# A nanobody against subunit F of the archaeal A-type ATP synthase

How does a binder cover a greasy patch that has charges all around it? That is the problem posed by our site on subunit F of the archaeal A-type ATP synthase. Its helices present methionines and a phenylalanine beside several aspartates, while the neighbouring loops expose backbone groups that can take hydrogen bonds.

Here is the target: MLEVVVVGTPRFVLGFQLAGIRKTYEVENDPFNKIKEVMSDQNIGIIITDEESMSKLDEHDRLDMESSVKPVFMVLSEEATSDTLKKMIKKSIGVDLMD

And here is the starting nanobody: QVQLQESGGGLVQAGGSLTLSCAVSGLTSSVKITGWFRQAPGKEREFVAAILRLFGVTYYTDSVKGRFTISRDNAKNTVFLQMNSLKPEDTAVYYCAAALKIDVVGVPRPEIYDYWGQGTQVTVSS

Structure prediction before any mutation:
């Protein structure tokens, strides 16, 4: 069973918590260590993060994230709507994870 | 092409330590995962540890957690396996392997690794 995890700023994470995503992690200044910690769980299929958190990573890490097969990394704006989020997740990994 | 060369194997007393090295050459920028496997006589090759280039994420088989540490020196394109508190059960040929894709579910599976070294013998005497 592959899971969806959100790593991002407090405002970004709150939006996903309100949309019903259970595995969320707030990142203040160290997205690198949180993403590394989350990746140690081999059951993670998607890691969702925000643009601000991504800007704190070096270019090589961002490029490797873009090429990852498992997990898939999704970088979203802080203002993503619940409807937009559901469509993106369904397209990426399938319908059953959101319901 | 990617080439892998292991070194650092040898004979050591139980409770001792060894450090294995895997020098990576060729298209090193394409290597996303470097792992260590081992094979004892008459046994299947088994996963030991791996490190991803992305964030330096590490994975270990349960029997070596707390005793073995995998690390990477990017400047030298070399991956290390620090083996402490060695036991006779750790006796095996240790192989370095490289994968060109990030697939964390597949990390313990030999099938995801595209390139392999020739192996280095580790013998732990009681």

Every structure we discuss is a model, and every gain, loss or tie is a computed estimate rather than a measurement. Residues are numbered sequentially along each chain, without an antibody numbering scheme.

At the outset, the binder's CDR2 lies against the helices through Leu54, Phe55, Val57 and Tyr59. Its Lys32, in CDR1, and Arg53 form salt bridges with target Asp64, and CDR3 runs along the target loop around Lys70. We compare each mutant with the working design, the best one so far.

## The helical face

We begin with F55D/V107T, which is predicted to bind far worse. Binder Phe55 normally lies among target Phe32, Ile35, Lys36, Met39, Leu57, Asp61 and Met65, whereas Val107 only grazes target Gln42. The mutant has no reliable docked position. A carboxylate in such greasy surroundings is the likelier cause, although this pair cannot separate the substitutions.

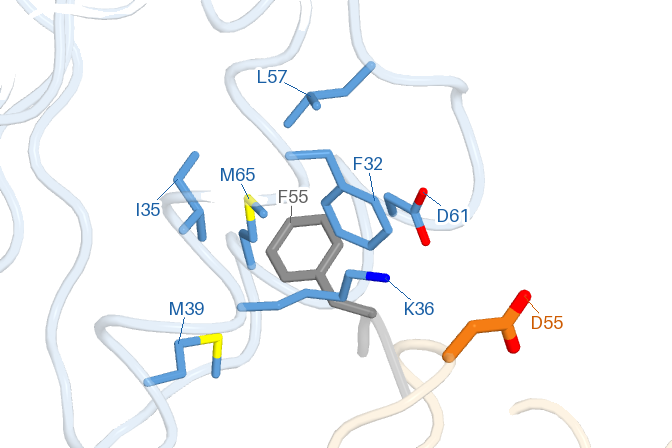
F55D beside target Phe32, Ile35, Met39 and Met65, with the old side chain gray, the new one orange and target residues blue. These views use one predicted model apiece and draw its polar contacts as dashes; some don't hold up in repeat predictions, and the text doesn't count them.

K32T ranks lower. Binder Lys32 forms a salt bridge with target Asp64, and threonine, short and neutral, cannot do the same. The model no longer settles on a placement, which suggests that this charge pair helps position the nanobody.

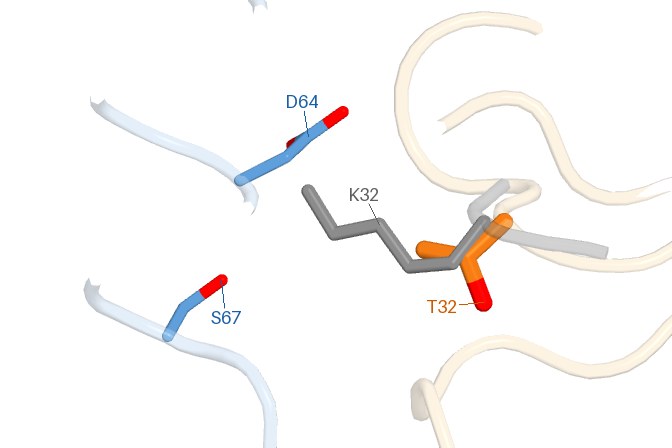
K32T with target Asp64 and Ser67.

For L54N/F55Y, the predicted effect is strongly negative. Binder Leu54 rests against target Met39, Asp61, Asp64, Met65 and Phe73, right beside Phe55. Both substitutions bring polar groups to a largely nonpolar surface, where shedding water would probably be costly. With no dependable model of the complex, we keep the starting design.

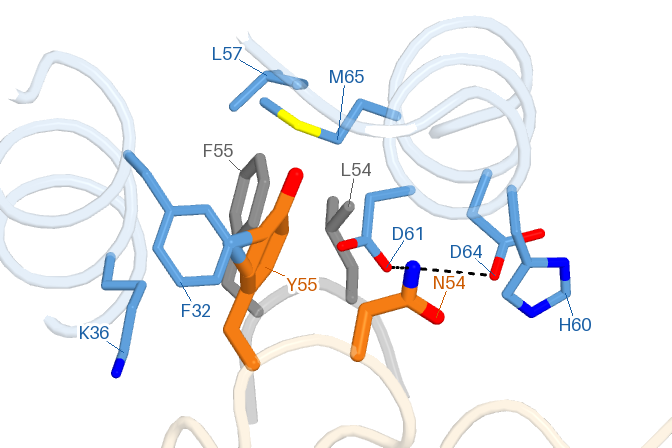
L54N/F55Y among target Phe32, Lys36, Asp61, Asp64 and Met65.

## The Lys70 loop and the acidic rim

V57I/V104T comes out far ahead in the prediction and becomes the working design. In CDR2, Ile57 keeps valine's contacts with target Lys36 and Met39 and extends to Ser40. In CDR3, Thr104 retains the backbone hydrogen bonds to target Gln42 and Lys70, and its hydroxyl adds one to the Lys70 backbone. Nearby, binder Val105 now touches target Leu2, while Phe55 loses target Leu57. Both substitutions preserve a branched shape while adding a contact, and either could account for the gain.

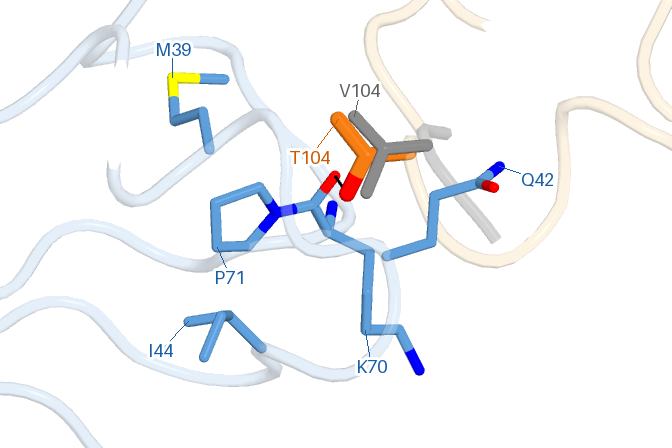
V104T with target Met39, Gln42, Ile44, Lys70 and Pro71.

L54R/P108N ranks higher, so we carry both substitutions forward. Where leucine reached toward the target's methionines, Arg54 forms salt bridges with target Asp58 and Asp61 and lies along His60 and Asp64. The binder's Arg53 gives up its bridge to Asp64, and Phe55 trades target Ile35 for Asp64 and Met65. Asn108, like the proline before it, only brushes target Gln42. The contacts point toward arginine, a natural partner for an acidic rim, without proving that it acts alone.

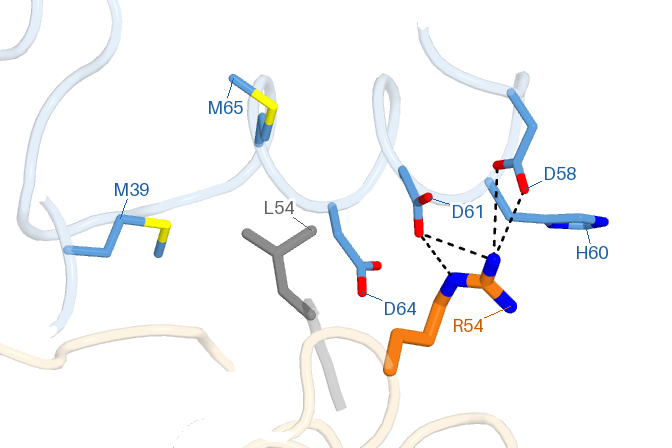
L54R with target Met39, Asp58, His60, Asp61, Asp64 and Met65.

I102Y/T104W is predicted to bind far worse. Binder Ile102 sits against target Asp64 and Ser68 and pairs its backbone with the loop at Val69, while Thr104 bonds to target Gln42 and Lys70. The mutant yields no trustworthy complex. Backbone pairing requires a close approach, which these large rings may prevent.

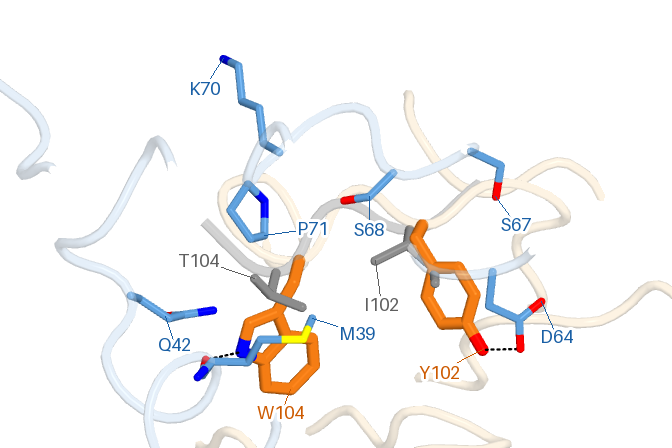
I102Y/T104W near target Gln42, Asp64, Ser68, Lys70 and Pro71.

## CDR2 against the helices

The predicted effect of R54Y is negative. Tyrosine still lies against target His60 and Asp64, but the salt bridges to Asp58 and Asp61 disappear. Since only this residue changes, we have more direct evidence that the positive charge is useful here.

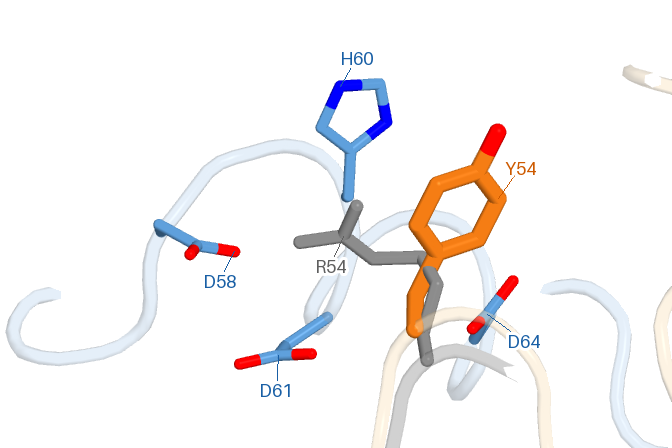
R54Y with target Asp58, His60, Asp61 and Asp64.

L52A comes out behind in the prediction. Binder Leu52 has just a glancing contact with target Met39, and alanine has no persistent contact at all. Arg54 even gains a bridge to target Asp64, so the contacts explain little. Perhaps leucine supports the shape of CDR2.

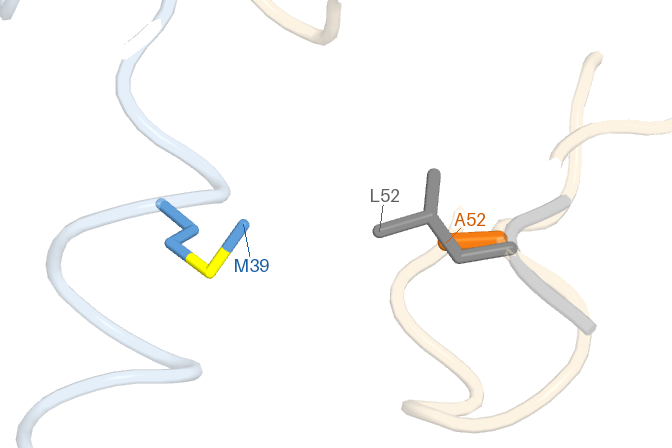
L52A beside target Met39.

Now F55D on its own, which ranks far lower. The ring it removes touches target Phe32, Lys36, Met39, Asp61, Asp64 and Met65, and without it the model finds no convincing placement. Aspartate presumably both sacrifices nonpolar contact and brings a negative charge close to the target's aspartates. In this background, that substitution is enough for a large loss.

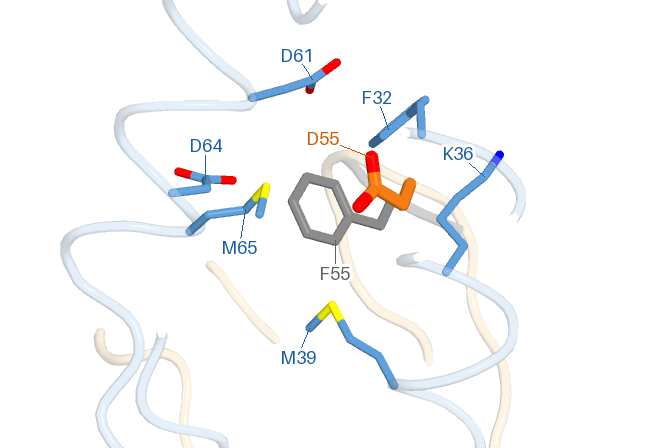
F55D laid onto the earlier design's pose, with target Phe32, Met39, Asp61, Asp64 and Met65.

With F55P/Y59P, the predicted effect is strongly negative. Besides the Phe55 ring, we lose binder Tyr59, which hydrogen-bonds to the backbone of target Met39 and rests on Ser40 and Gln42. The docking becomes uncertain. Prolines could also distort CDR2 itself, so we cannot separate lost contacts from lost shape.

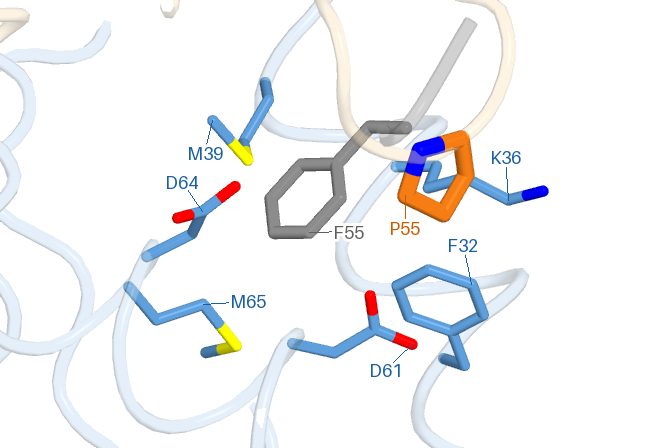
F55P laid onto the earlier design's pose, with target Phe32, Lys36, Met39 and Met65.

F55V ranks about level with the working design, which stays as it is. Valine keeps the contacts with target Phe32, Lys36 and Met65, though it no longer reaches Met39, Asp61 or Asp64. Set beside aspartate, this suggests that nonpolar character matters more at position 55 than an aromatic ring does.

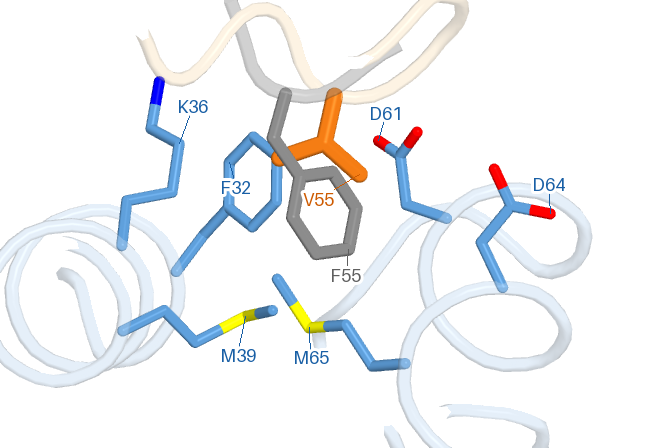
F55V with target Phe32, Lys36, Met39, Asp61, Asp64 and Met65.

## Across the CDR2 and CDR3 contacts

R54L/V105Y is predicted to bind worse. Leu54 returns to the target's methionines and forfeits the bridges to Asp58 and Asp61, although binder Arg53 recovers its bridge to Asp64. Tyr105 keeps valine's contact with target Lys70 but loses Leu2, and binder Ile57 slips away from target Ser40. The result agrees with a preference for arginine at 54, though the tyrosine may contribute.

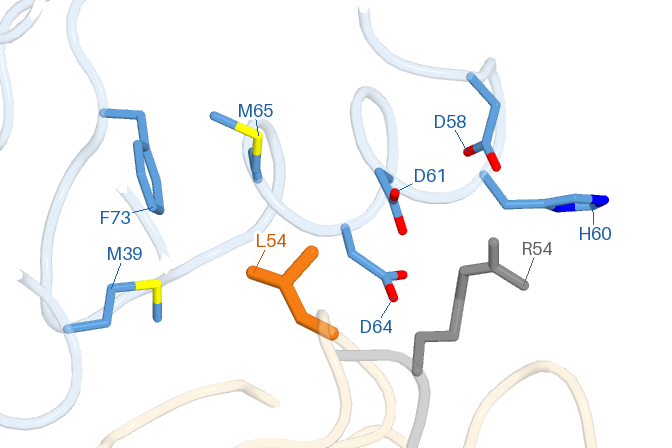
R54L with target Met39, Asp58, Asp61, Asp64, Met65 and Phe73.

F55Q/T104S falls far behind in the prediction, with no well-defined complex to inspect. Glutamine puts a polar amide where phenylalanine met target Phe32 and the methionines. Serine keeps a hydroxyl beside target Lys70 but lacks threonine's branching methyl group. Either change could loosen the fit.

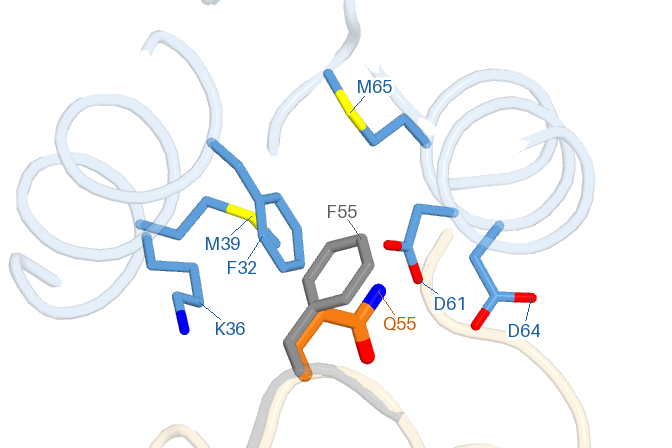
F55Q laid onto the earlier design's pose, with target Phe32, Lys36, Met39 and Met65.

D103M/V105E ranks far lower. Binder Asp103 hardly meets target Lys70, and the methionine replacing it rests on Val69. Glu105 makes a salt bridge with Lys70 but loses valine's contact with target Leu2. Meanwhile, binder Phe55 loses target Asp61 and Met65. A new salt bridge is no guarantee of progress, and here it may come at the cost of nonpolar packing in both regions.

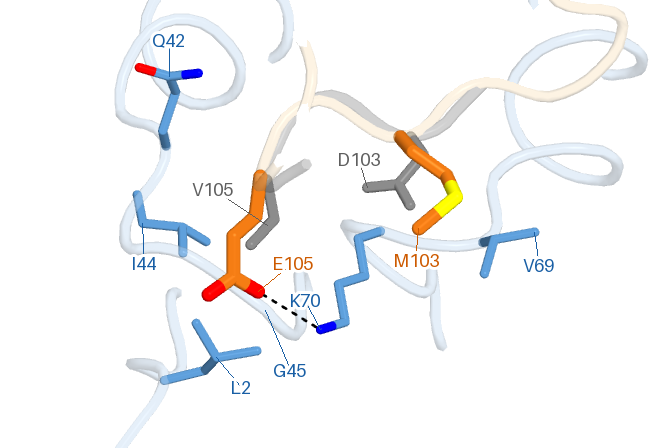
D103M/V105E with target Leu2, Gln42, Ile44, Val69 and Lys70.

## The methionine patch and its surroundings

F55L is predicted to bind better and becomes the working design. Leucine keeps the ring's contacts with target Phe32, Met39, Asp61, Asp64 and Met65, dropping only Lys36. It gains no new partner, so the contacts alone do not explain the improvement. It may fit more comfortably than a flat ring while reaching farther than valine.

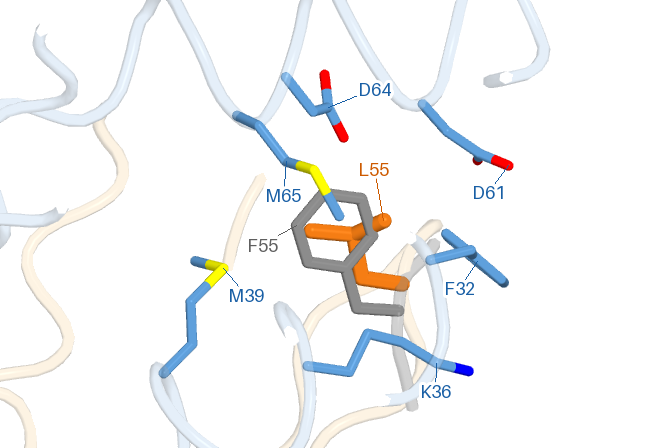
F55L with target Phe32, Lys36, Met39, Asp61, Asp64 and Met65.

The predicted effect of V107L is neutral, and we keep valine. Either side chain merely skims target Gln42. Binder Thr104 picks up a contact with target Pro71, while Val105 loses a backbone hydrogen bond to Gln42. Position 107 seems peripheral enough that a little extra bulk hardly matters.

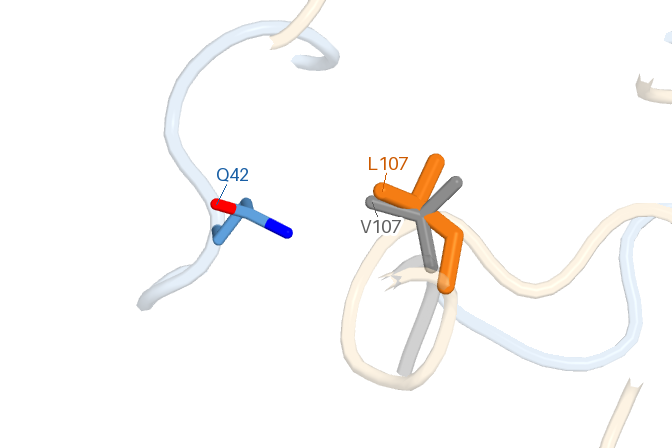
V107L beside target Gln42.

K32A/I57L comes out behind in the prediction. Alanine removes the binder's salt bridge from Lys32 to target Asp64, and leucine at 57 keeps target Lys36 and Met39 but misses Ser40. Replacing this lysine alone was already unfavourable, so we cannot tell how much the leucine costs, if anything.

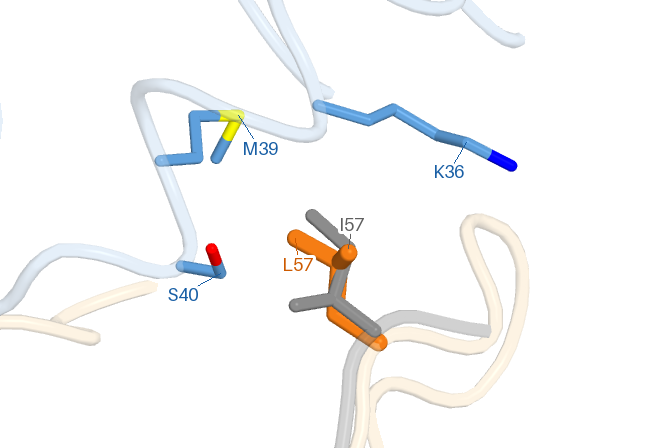
I57L with target Lys36, Met39 and Ser40.

K32Y/T104Y is predicted to bind far worse. It removes the same salt bridge and places a ring where the binder's backbone bonds to target Gln42 and Lys70. No credible placement emerges. Crowding at 104 would fit the tryptophan mutant too, but both rings arrive alongside another substitution.

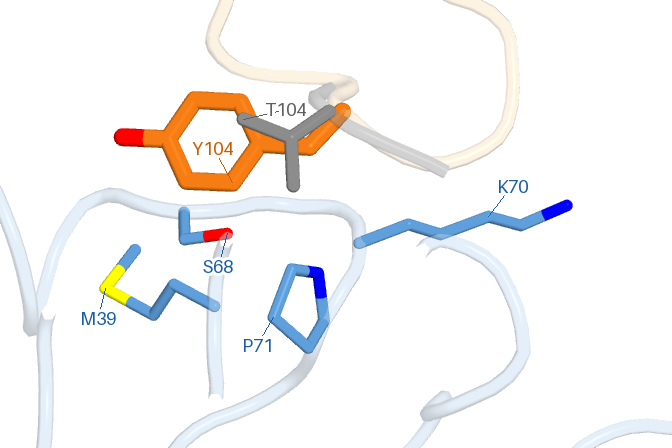
T104Y with target Met39, Ser68, Lys70 and Pro71.

## What the target asks of a binder

The best design overall carries L54R/F55L/V57I/V104T/P108N. It ranks far higher than the start, and its interface is modelled with confidence.

Here is its sequence: QVQLQESGGGLVQAGGSLTLSCAVSGLTSSVKITGWFRQAPGKEREFVAAILRRLGITYYTDSVKGRFTISRDNAKNTVFLQMNSLKPEDTAVYYCAAALKIDTVGVNRPEIYDYWGQGTQVTVSS

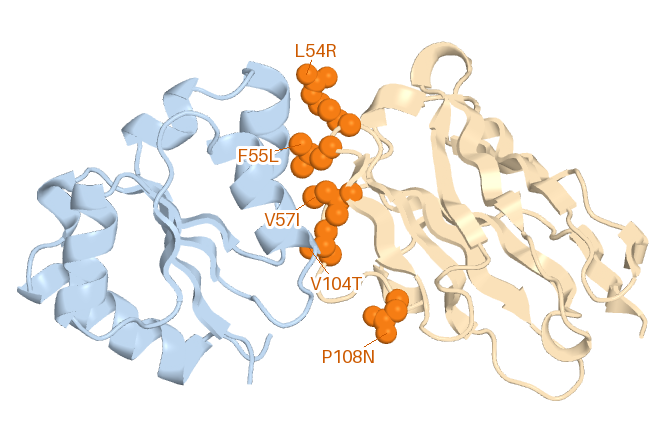
The final complex, with the target pale blue, the binder pale orange and the side chains that differ from the start as orange spheres.

On the helices, the predictions favor a nonpolar centre flanked by positive charge. Binder position 55 faces target Phe32, Met39 and Met65, and leucine does best among the residues tried, with phenylalanine and valine workable. Arg54 meets target Asp58 and Asp61, and Lys32 meets Asp64. Ile57 and Tyr59 extend the contact around target Met39 and Ser40, and Leu52 is worth keeping despite its slight contact.

Along the loops, the predictions favor compact, branched side chains and close backbone pairing. Binder Ile102 bonds to target Val69, Thr104 to Gln42 and Lys70, and Val105 rests on Leu2 and Lys70. In the final model, binder Lys101 also touches target Val69 and Asn108 hydrogen-bonds to Gln42. The extra bond from the Thr104 hydroxyl is no longer evident, so we should not lean on it.

The clearest things to avoid are a negative charge at 55 and the loss of positive charge at 32 or 54. On the weaker evidence of paired substitutions, the predictions also discourage neutral polar side chains at 55, prolines in CDR2, large rings at 102, 104 or 105, and trading nonpolar contact at 105 for a salt bridge.